# A helical minibinder against a Mytilus CTCK domain-containing protein

The starting design was an 83-residue minibinder that lay against two loop segments of its target, a CTCK domain-containing protein from Mytilus. All structures and binding changes described here were computed, and none was observed experimentally.

Target sequence: MSQMRTLLHIICIIQSLHVVFSQNENMCAHKETVMTITRSIEVSLEGNIGQVECTGRVTVKQCEGTCVSKAKPSGNSETGMERTCHCCRETGQTSKTVILDECYDGTELIPDFKPTTSITEPSGCSCSQCRN

Starting binder: NNRARNRVQIYKFRLRKLLRRLEATDDKEEKRYLLYRLFRLLFKFREYIEEHFGDEPEGEEFFEEWEELYREVRRKFREFMAE

This is the structural model for those sequences.
């Protein structure tokens, strides 16, 4: 009887710790993804100025995940709530050159026209205050 | 050089577009205007190739493409004058 009660108590503790641990864990990751970049590029030729729509695919880093946030009643705020909010955000940024390999004047593809553009991507990710 | 190569492709694209408009129209006044624009654009395109690729092996390919377009526009001009 004592052994059976001890094992059940341990199982309950393990299950409780698992639930509490999962709820209080930040899950902010610095991950690769493929994205399609679309740009409208101004092209000037002999005083004729036009917009060309270009696309390109690029592998980039992104910040993805969840962070712990809370809202508690407060007597000291105008709203009656004290909020602590964290977001999965970049810790820094780096520039990356992207080749745009399909460019259109209206619906017509411009053959072999492959301009470049610059984008920024996160250099790292962490949970930080959700603001600004 | 990548910017210059892209500019060459824009010149070629615009010339071909003007040529298609020339072939699609039956209006003699529009034909005259398009031929004027084609020759002017060919001249500017030639200047661009000489300025940016005159001393480079890649330039020979661009000059050959220019020559092909020039011969085609000249043929259209002769056809127009024979009308």
């Amino acid at each position: 009887m004592s052994q059976m009660r001890t094992l059940l108590h341990i199982i309950c503790i393990i299950q409780s710790l698992h639930v509490v641990f999962s709820q209080n864990e930040n899950m902010c990751a610095h991950k690769e993804t493929v994205m399609t970049i679309t740009r409208s590029i101004e092209v000037s030729l002999e005083g004729n100025i036009g917009q060309v729509e270009c696309t390109g695919r690029v592998t980039v880093k992104q910040c993805e995940g969840t962070c712990v946030s809370k809202a508690k009643p407060s007597g000291n705020s105008e709203t009656g709530m004290e909020r602590t909010c964290h977001c999965c955000r970049e810790t820094g940024q780096t520039s990356k050159t992207v080749i745009l390999d399909e460019c259109y004047d209206g619906t017509e593809l411009i053959p072999d026209f492959k301009p470049t553009t610059s984008i920024t991507e996160p250099s790292g990710c962490s949970c930080s205050q959700c603001r600004n | 050089n990548n910017r210059a190569r892209n500019r060459v492709q824009i010149y070629k694209f615009r010339l071909r577009k003007l040529l298609r408009r020339l072939e699609a129209t039956d209006d003699k006044e529009e034909k005259r205007y398009l031929l004027y624009r084609l020759f002017r654009l060919l001249f500017k395109f030639r200047e661009y190739i000489e300025e940016h690729f005159g001393d480079e092996p890649e330039g020979e390919e661009f000059f050959e493409e220019w020559e092909e377009l020039y011969r085609e526009v000249r043929r259209k001009f002769r056809e127009f004058m024979a009308e």

Helix 1 made most of the interface. Its Ile10 sat among target Val43, Ile110 and Phe113, with Phe13 alongside, while Lys17 and Arg20 paired with target Asp105 and Glu108. From helix 2, Leu41 and Lys44 rested against target Leu45 and Glu46. Each mutant was built from and compared with the reference, meaning the best design up to that point.

## Helix 1 along the acidic loop

The prediction for F13V with R14E was a large drop in binding. Binder Phe13 had covered target Asp105, Glu108, Ile110 and Pro111, and Arg14 had leaned on target Leu45. The mutant could not be placed reliably, so its contacts are unknown. Valine offers much less surface than a ring, and glutamate brings negative charge toward an acidic site; either could have been responsible.

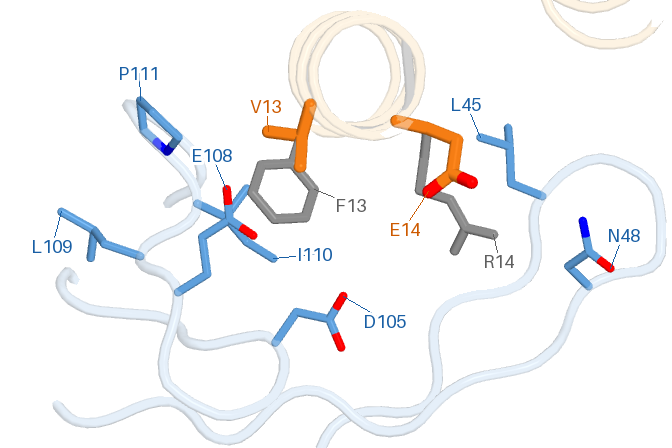
F13V and R14E superposed on the reference pose near target Leu45, Asp105 and Ile110, with old side chains gray, new ones orange and target residues blue. Only one of the repeated predictions is pictured each time, with dashes for its possible hydrogen bonds; the discussion ignores those that don't recur across predictions.

After Q9E and R20Q, modelled binding moved sharply downward. Binder Gln9 had lain against target Asp112 and Phe113, and Arg20 had formed a salt bridge with target Glu108. No dependable pose emerged, but I suspect electrostatics: one substitution put an acid beside an acid, and the other removed a complementary charge.

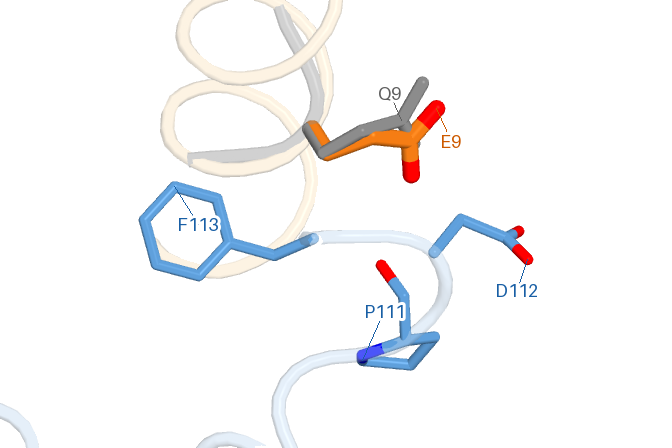
Q9E superposed on the reference pose beside target Pro111, Asp112 and Phe113.

The F13M and K17T mutant was predicted to bind far more loosely. Its position on the target was uncertain. Methionine is hydrophobic but lacks the flat face of Phe13, and threonine cannot reproduce the salt bridge from binder Lys17 to target Asp105.

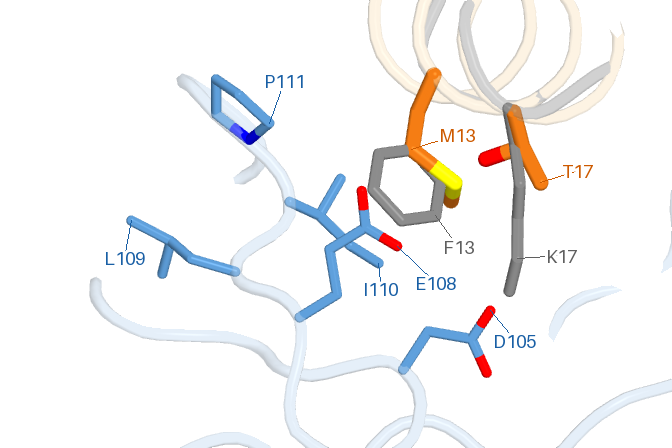
F13M and K17T superposed on the reference pose near target Asp105, Glu108 and Ile110.

With N6D and F13M, the binder was expected to bind much less avidly. Binder Asn6 had touched target Phe113 and hydrogen-bonded to the backbone of target Lys114; aspartate lacks its amide donor and adds negative charge. Again the pose was unresolved. Methionine at 13 was common to this mutant and the previous one, though it was never tested alone.

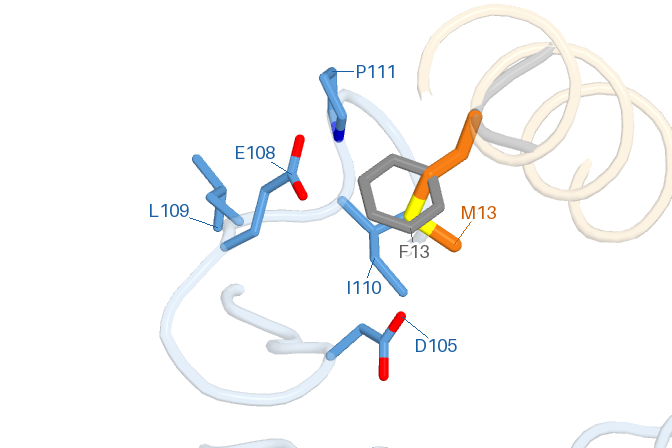
F13M superposed on the reference pose near target Asp105, Ile110 and Pro111.

## The flanks of the interface and helix 2

With N2Q and Y11R introduced, predicted affinity fell. Binder position 2 only grazed the target, near Lys114, before and after. Arg11 still met target Leu45 as Tyr11 had, but binder Leu41 lost its contact with that leucine. Perhaps a flexible, charged side chain covered this hydrophobic spot less well than a ring.

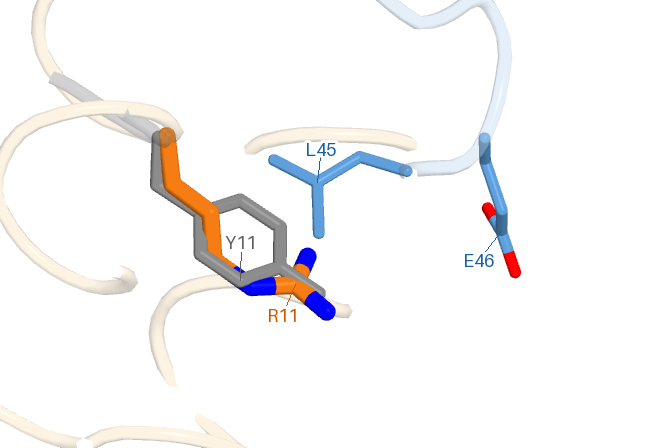
Y11R beside target Leu45 and Glu46.

K17H with L41K appeared, in the model, to hurt binding badly. Binder His17, shorter than lysine and mostly uncharged, let go of target Asp105. Binder position 41 traded its contact with target Leu45 for a salt bridge to Glu46, which apparently could not make up for what the mutant had lost.

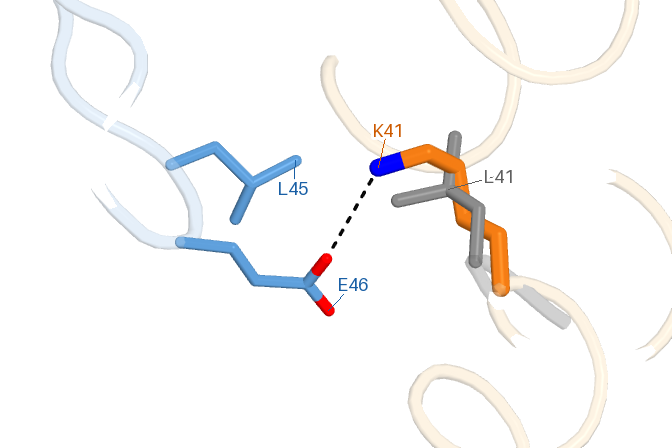
L41K beside target Leu45 and Glu46.

For Q9A with R40E, the call was that predicted binding went up. Binder Ala9 kept the contacts with target Asp112 and Phe113, and binder Lys12 gained a salt bridge to Asp112. On helix 2, Glu40 gave up the faint contact Arg40 had made with target Glu46, and Leu41 loosened from target Leu45. Trimming position 9 may have made room for Lys12, although the substitutions were not separated. This mutant became the reference.

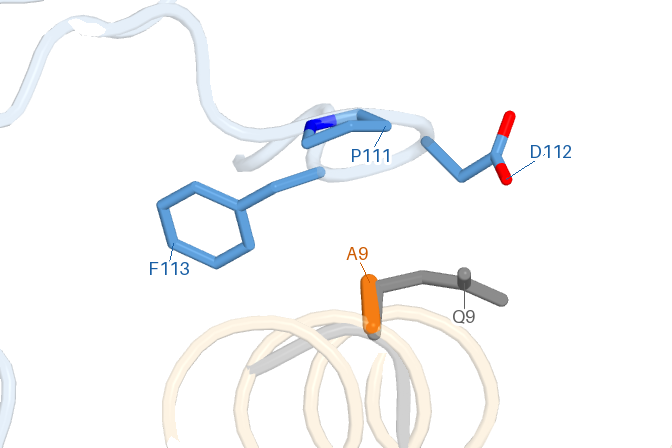
Q9A beside target Pro111, Asp112 and Phe113.

After N6D and F13L, computed binding moved steeply downward. No trustworthy pose was found. The binder's Asn6 amide, which had bonded to the target Lys114 backbone, was gone again, and leucine, like valine and methionine, lacked the ring that had spread over target Ile110 and Pro111.

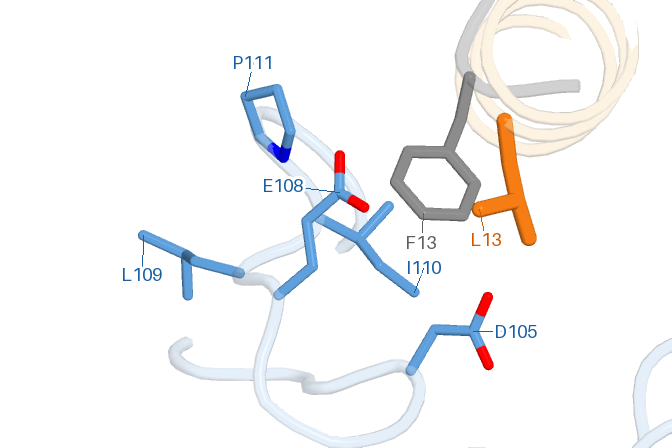
F13L near target Asp105, Glu108, Ile110 and Pro111.

The R37N and L41V mutant was predicted to bind much like the reference, which was retained. Binder Arg37 had only brushed target Asn48, and Leu41 by now only brushed target Leu45 and Glu46. Neither shorter replacement held a contact, suggesting that these helix 2 positions contributed little.

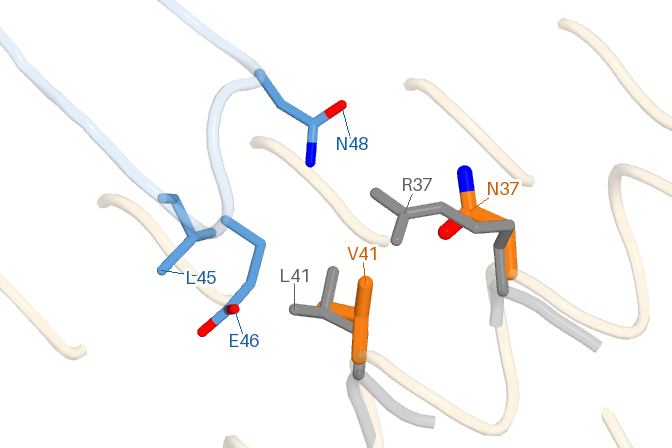
L41V and R37N near target Leu45, Glu46 and Asn48.

With F13W and L41K, the binder was expected to bind about as before. Binder Trp13 covered the same target surface as phenylalanine, extended to Leu109 and hydrogen-bonded to Asp105, while Lys41 again paired with target Glu46. The extra contacts brought no net gain, and neither substitution was kept. Still, a different aromatic seemed acceptable at 13, and this tolerance of Lys41 pointed to K17H as the likelier cause of the earlier loss.

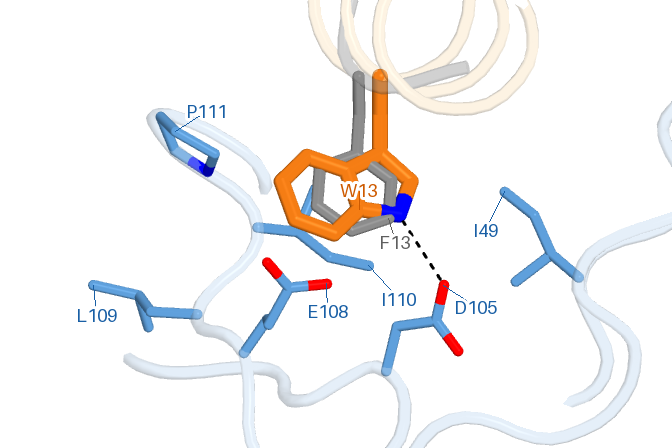
F13W among target Ile49, Asp105, Glu108, Leu109, Ile110 and Pro111.

## The early turns of helix 1

With R7A and A9Y introduced, predicted affinity fell sharply. Binder Arg7 had hydrogen-bonded to the backbone of target Ser44 and lain along Leu45, which alanine could hardly do. Tyrosine added bulk where Ala9 had fitted against target Asp112 and Phe113. The pose was too uncertain to tell which mattered.

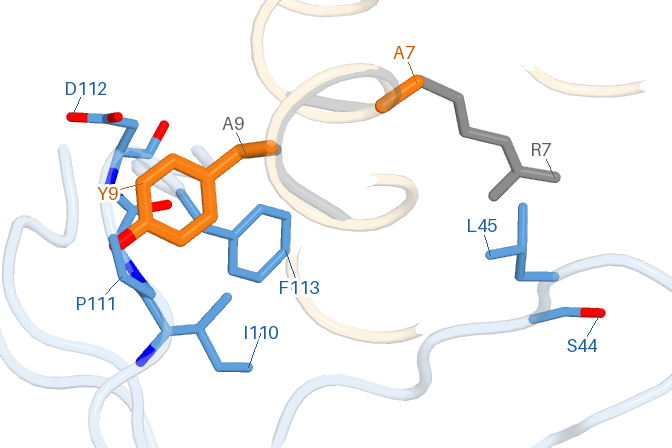
A9Y and R7A superposed on the reference pose near target Ser44, Leu45, Asp112 and Phe113.

R7N with A9Y also looked very damaging to modelled binding. Binder Asn7 kept the bond to target Ser44 and touched Val43 in place of Leu45, while Tyr9 met Phe113 but no longer Asp112. Binder Tyr11, Arg14 and Lys17 found new contacts with target Glu46, Asp105 and Glu108, respectively. However, binder Asn6 lost its backbone bond, Ile10 left target Ile110, and the Lys12 salt bridge broke. I read this as the helix shifting into a poorer seat.

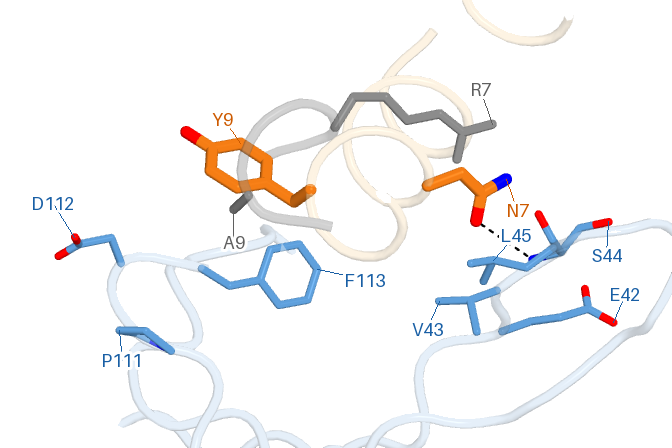
A9Y and R7N near target Val43, Ser44, Leu45 and Phe113.

The prediction for R7V with A9Y was a large decline in binding. The model settled on no pose. Valine has no side-chain donor for target Ser44, but similar outcomes with three different residues at binder position 7 cast suspicion on the shared tyrosine, without clearing the loss of arginine.

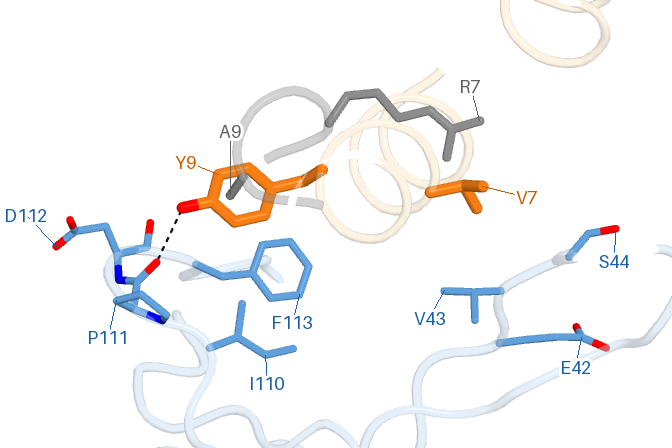
A9Y and R7V near target Val43, Ser44, Asp112 and Phe113.

After A9H and K17N, computed binding moved far downward. The mutant had no reliable placement. It put another ring beside target Asp112 and Phe113 and removed the binder lysine that paired with target Asp105, and either change could have sufficed.

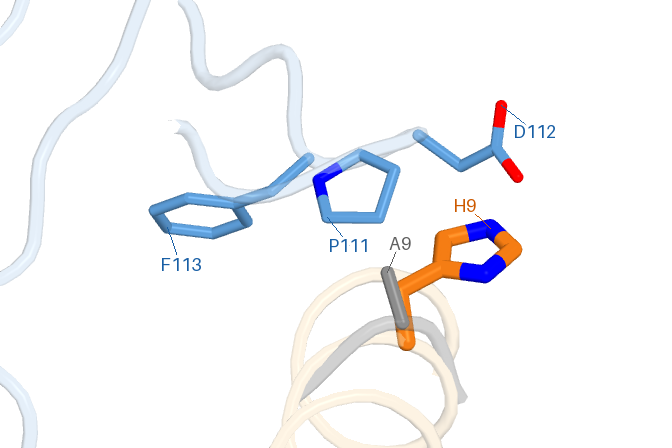
A9H beside target Pro111, Asp112 and Phe113.

The R7T and A9N mutant was predicted to bind much more weakly. Binder Thr7 lost the bond to target Ser44 and scarcely reached Leu45. Asn9 hydrogen-bonded to the backbone of target Asp112, but lost Phe113, and the binder's Lys12 salt bridge disappeared. The new bond was apparently a poor exchange.

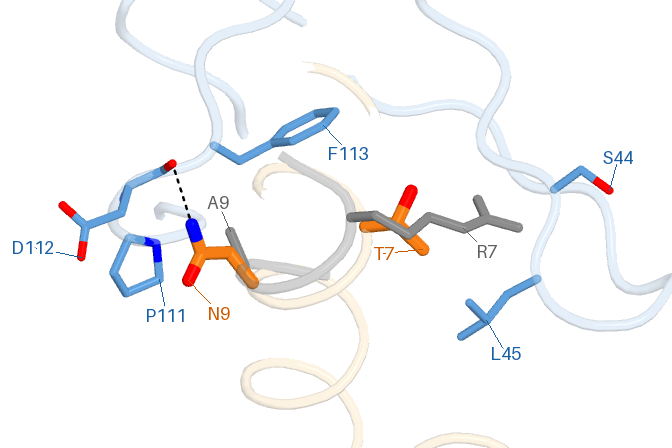
A9N and R7T near target Ser44, Leu45, Asp112 and Phe113.

## The hydrophobic centre

With I10L and R37N, the binder was expected to bind more avidly. Binder Leu10 retained target Val43, Leu45, Ile110 and Phe113 and also reached Ile49, while binder Lys17 gained a salt bridge to target Glu108. Asn37 stood clear of the target. Because R37N had appeared in a neutral mutant, leucine is the likelier contributor, perhaps because branching farther from the backbone filled this patch better. Both substitutions were kept.

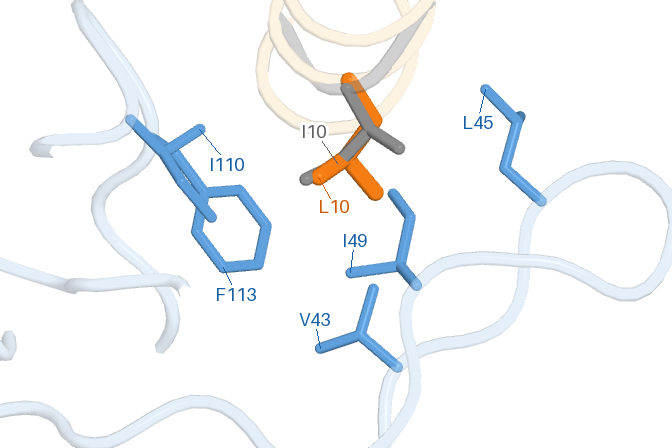
I10L among target Val43, Leu45, Ile49, Ile110 and Phe113.

## What the target wants

That mutant was the best overall, carrying Q9A, I10L, R37N and R40E. Its interface was modelled with confidence, and its predicted binding was far better than that of the starting design.

Final binder: NNRARNRVALYKFRLRKLLRRLEATDDKEEKRYLLYNLFELLFKFREYIEEHFGDEPEGEEFFEEWEELYREVRRKFREFMAE

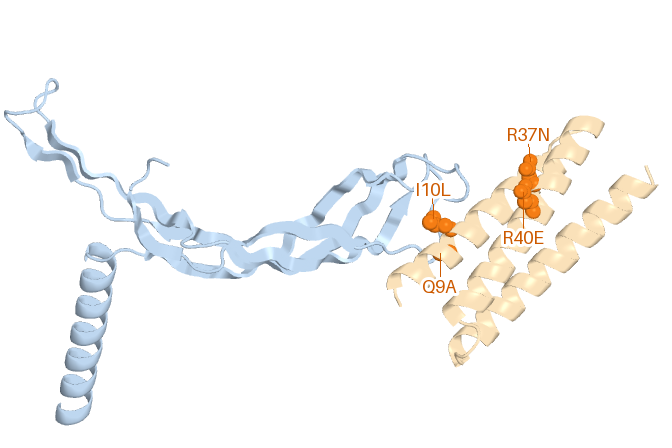
The final complex, with the target pale blue, the binder pale orange and side chains that differ from the start as orange spheres.

Substitutions came in pairs, so preferences at single positions are inferences. The predictions favor an interface carried by helix 1, with leucine at binder position 10 in the hydrophobic patch and an aromatic at 13 over target Ile110. Around these they favor Asn6 and Arg7 bonding to the target backbone, Tyr11 and Arg14 against target Leu45, and a small residue at 9. Positive side chains at 12, 17 and 20 suit target Asp112, Asp105 and Glu108. Helix 2 positions 37, 40 and 41 appear more forgiving.

The predictions argue against acids at binder positions 6, 9 and 14, rings at 9, non-aromatic replacements at 13, and shortening Arg7 or Lys17. New polar contacts were no guarantee of better predicted binding, particularly when established ones were lost.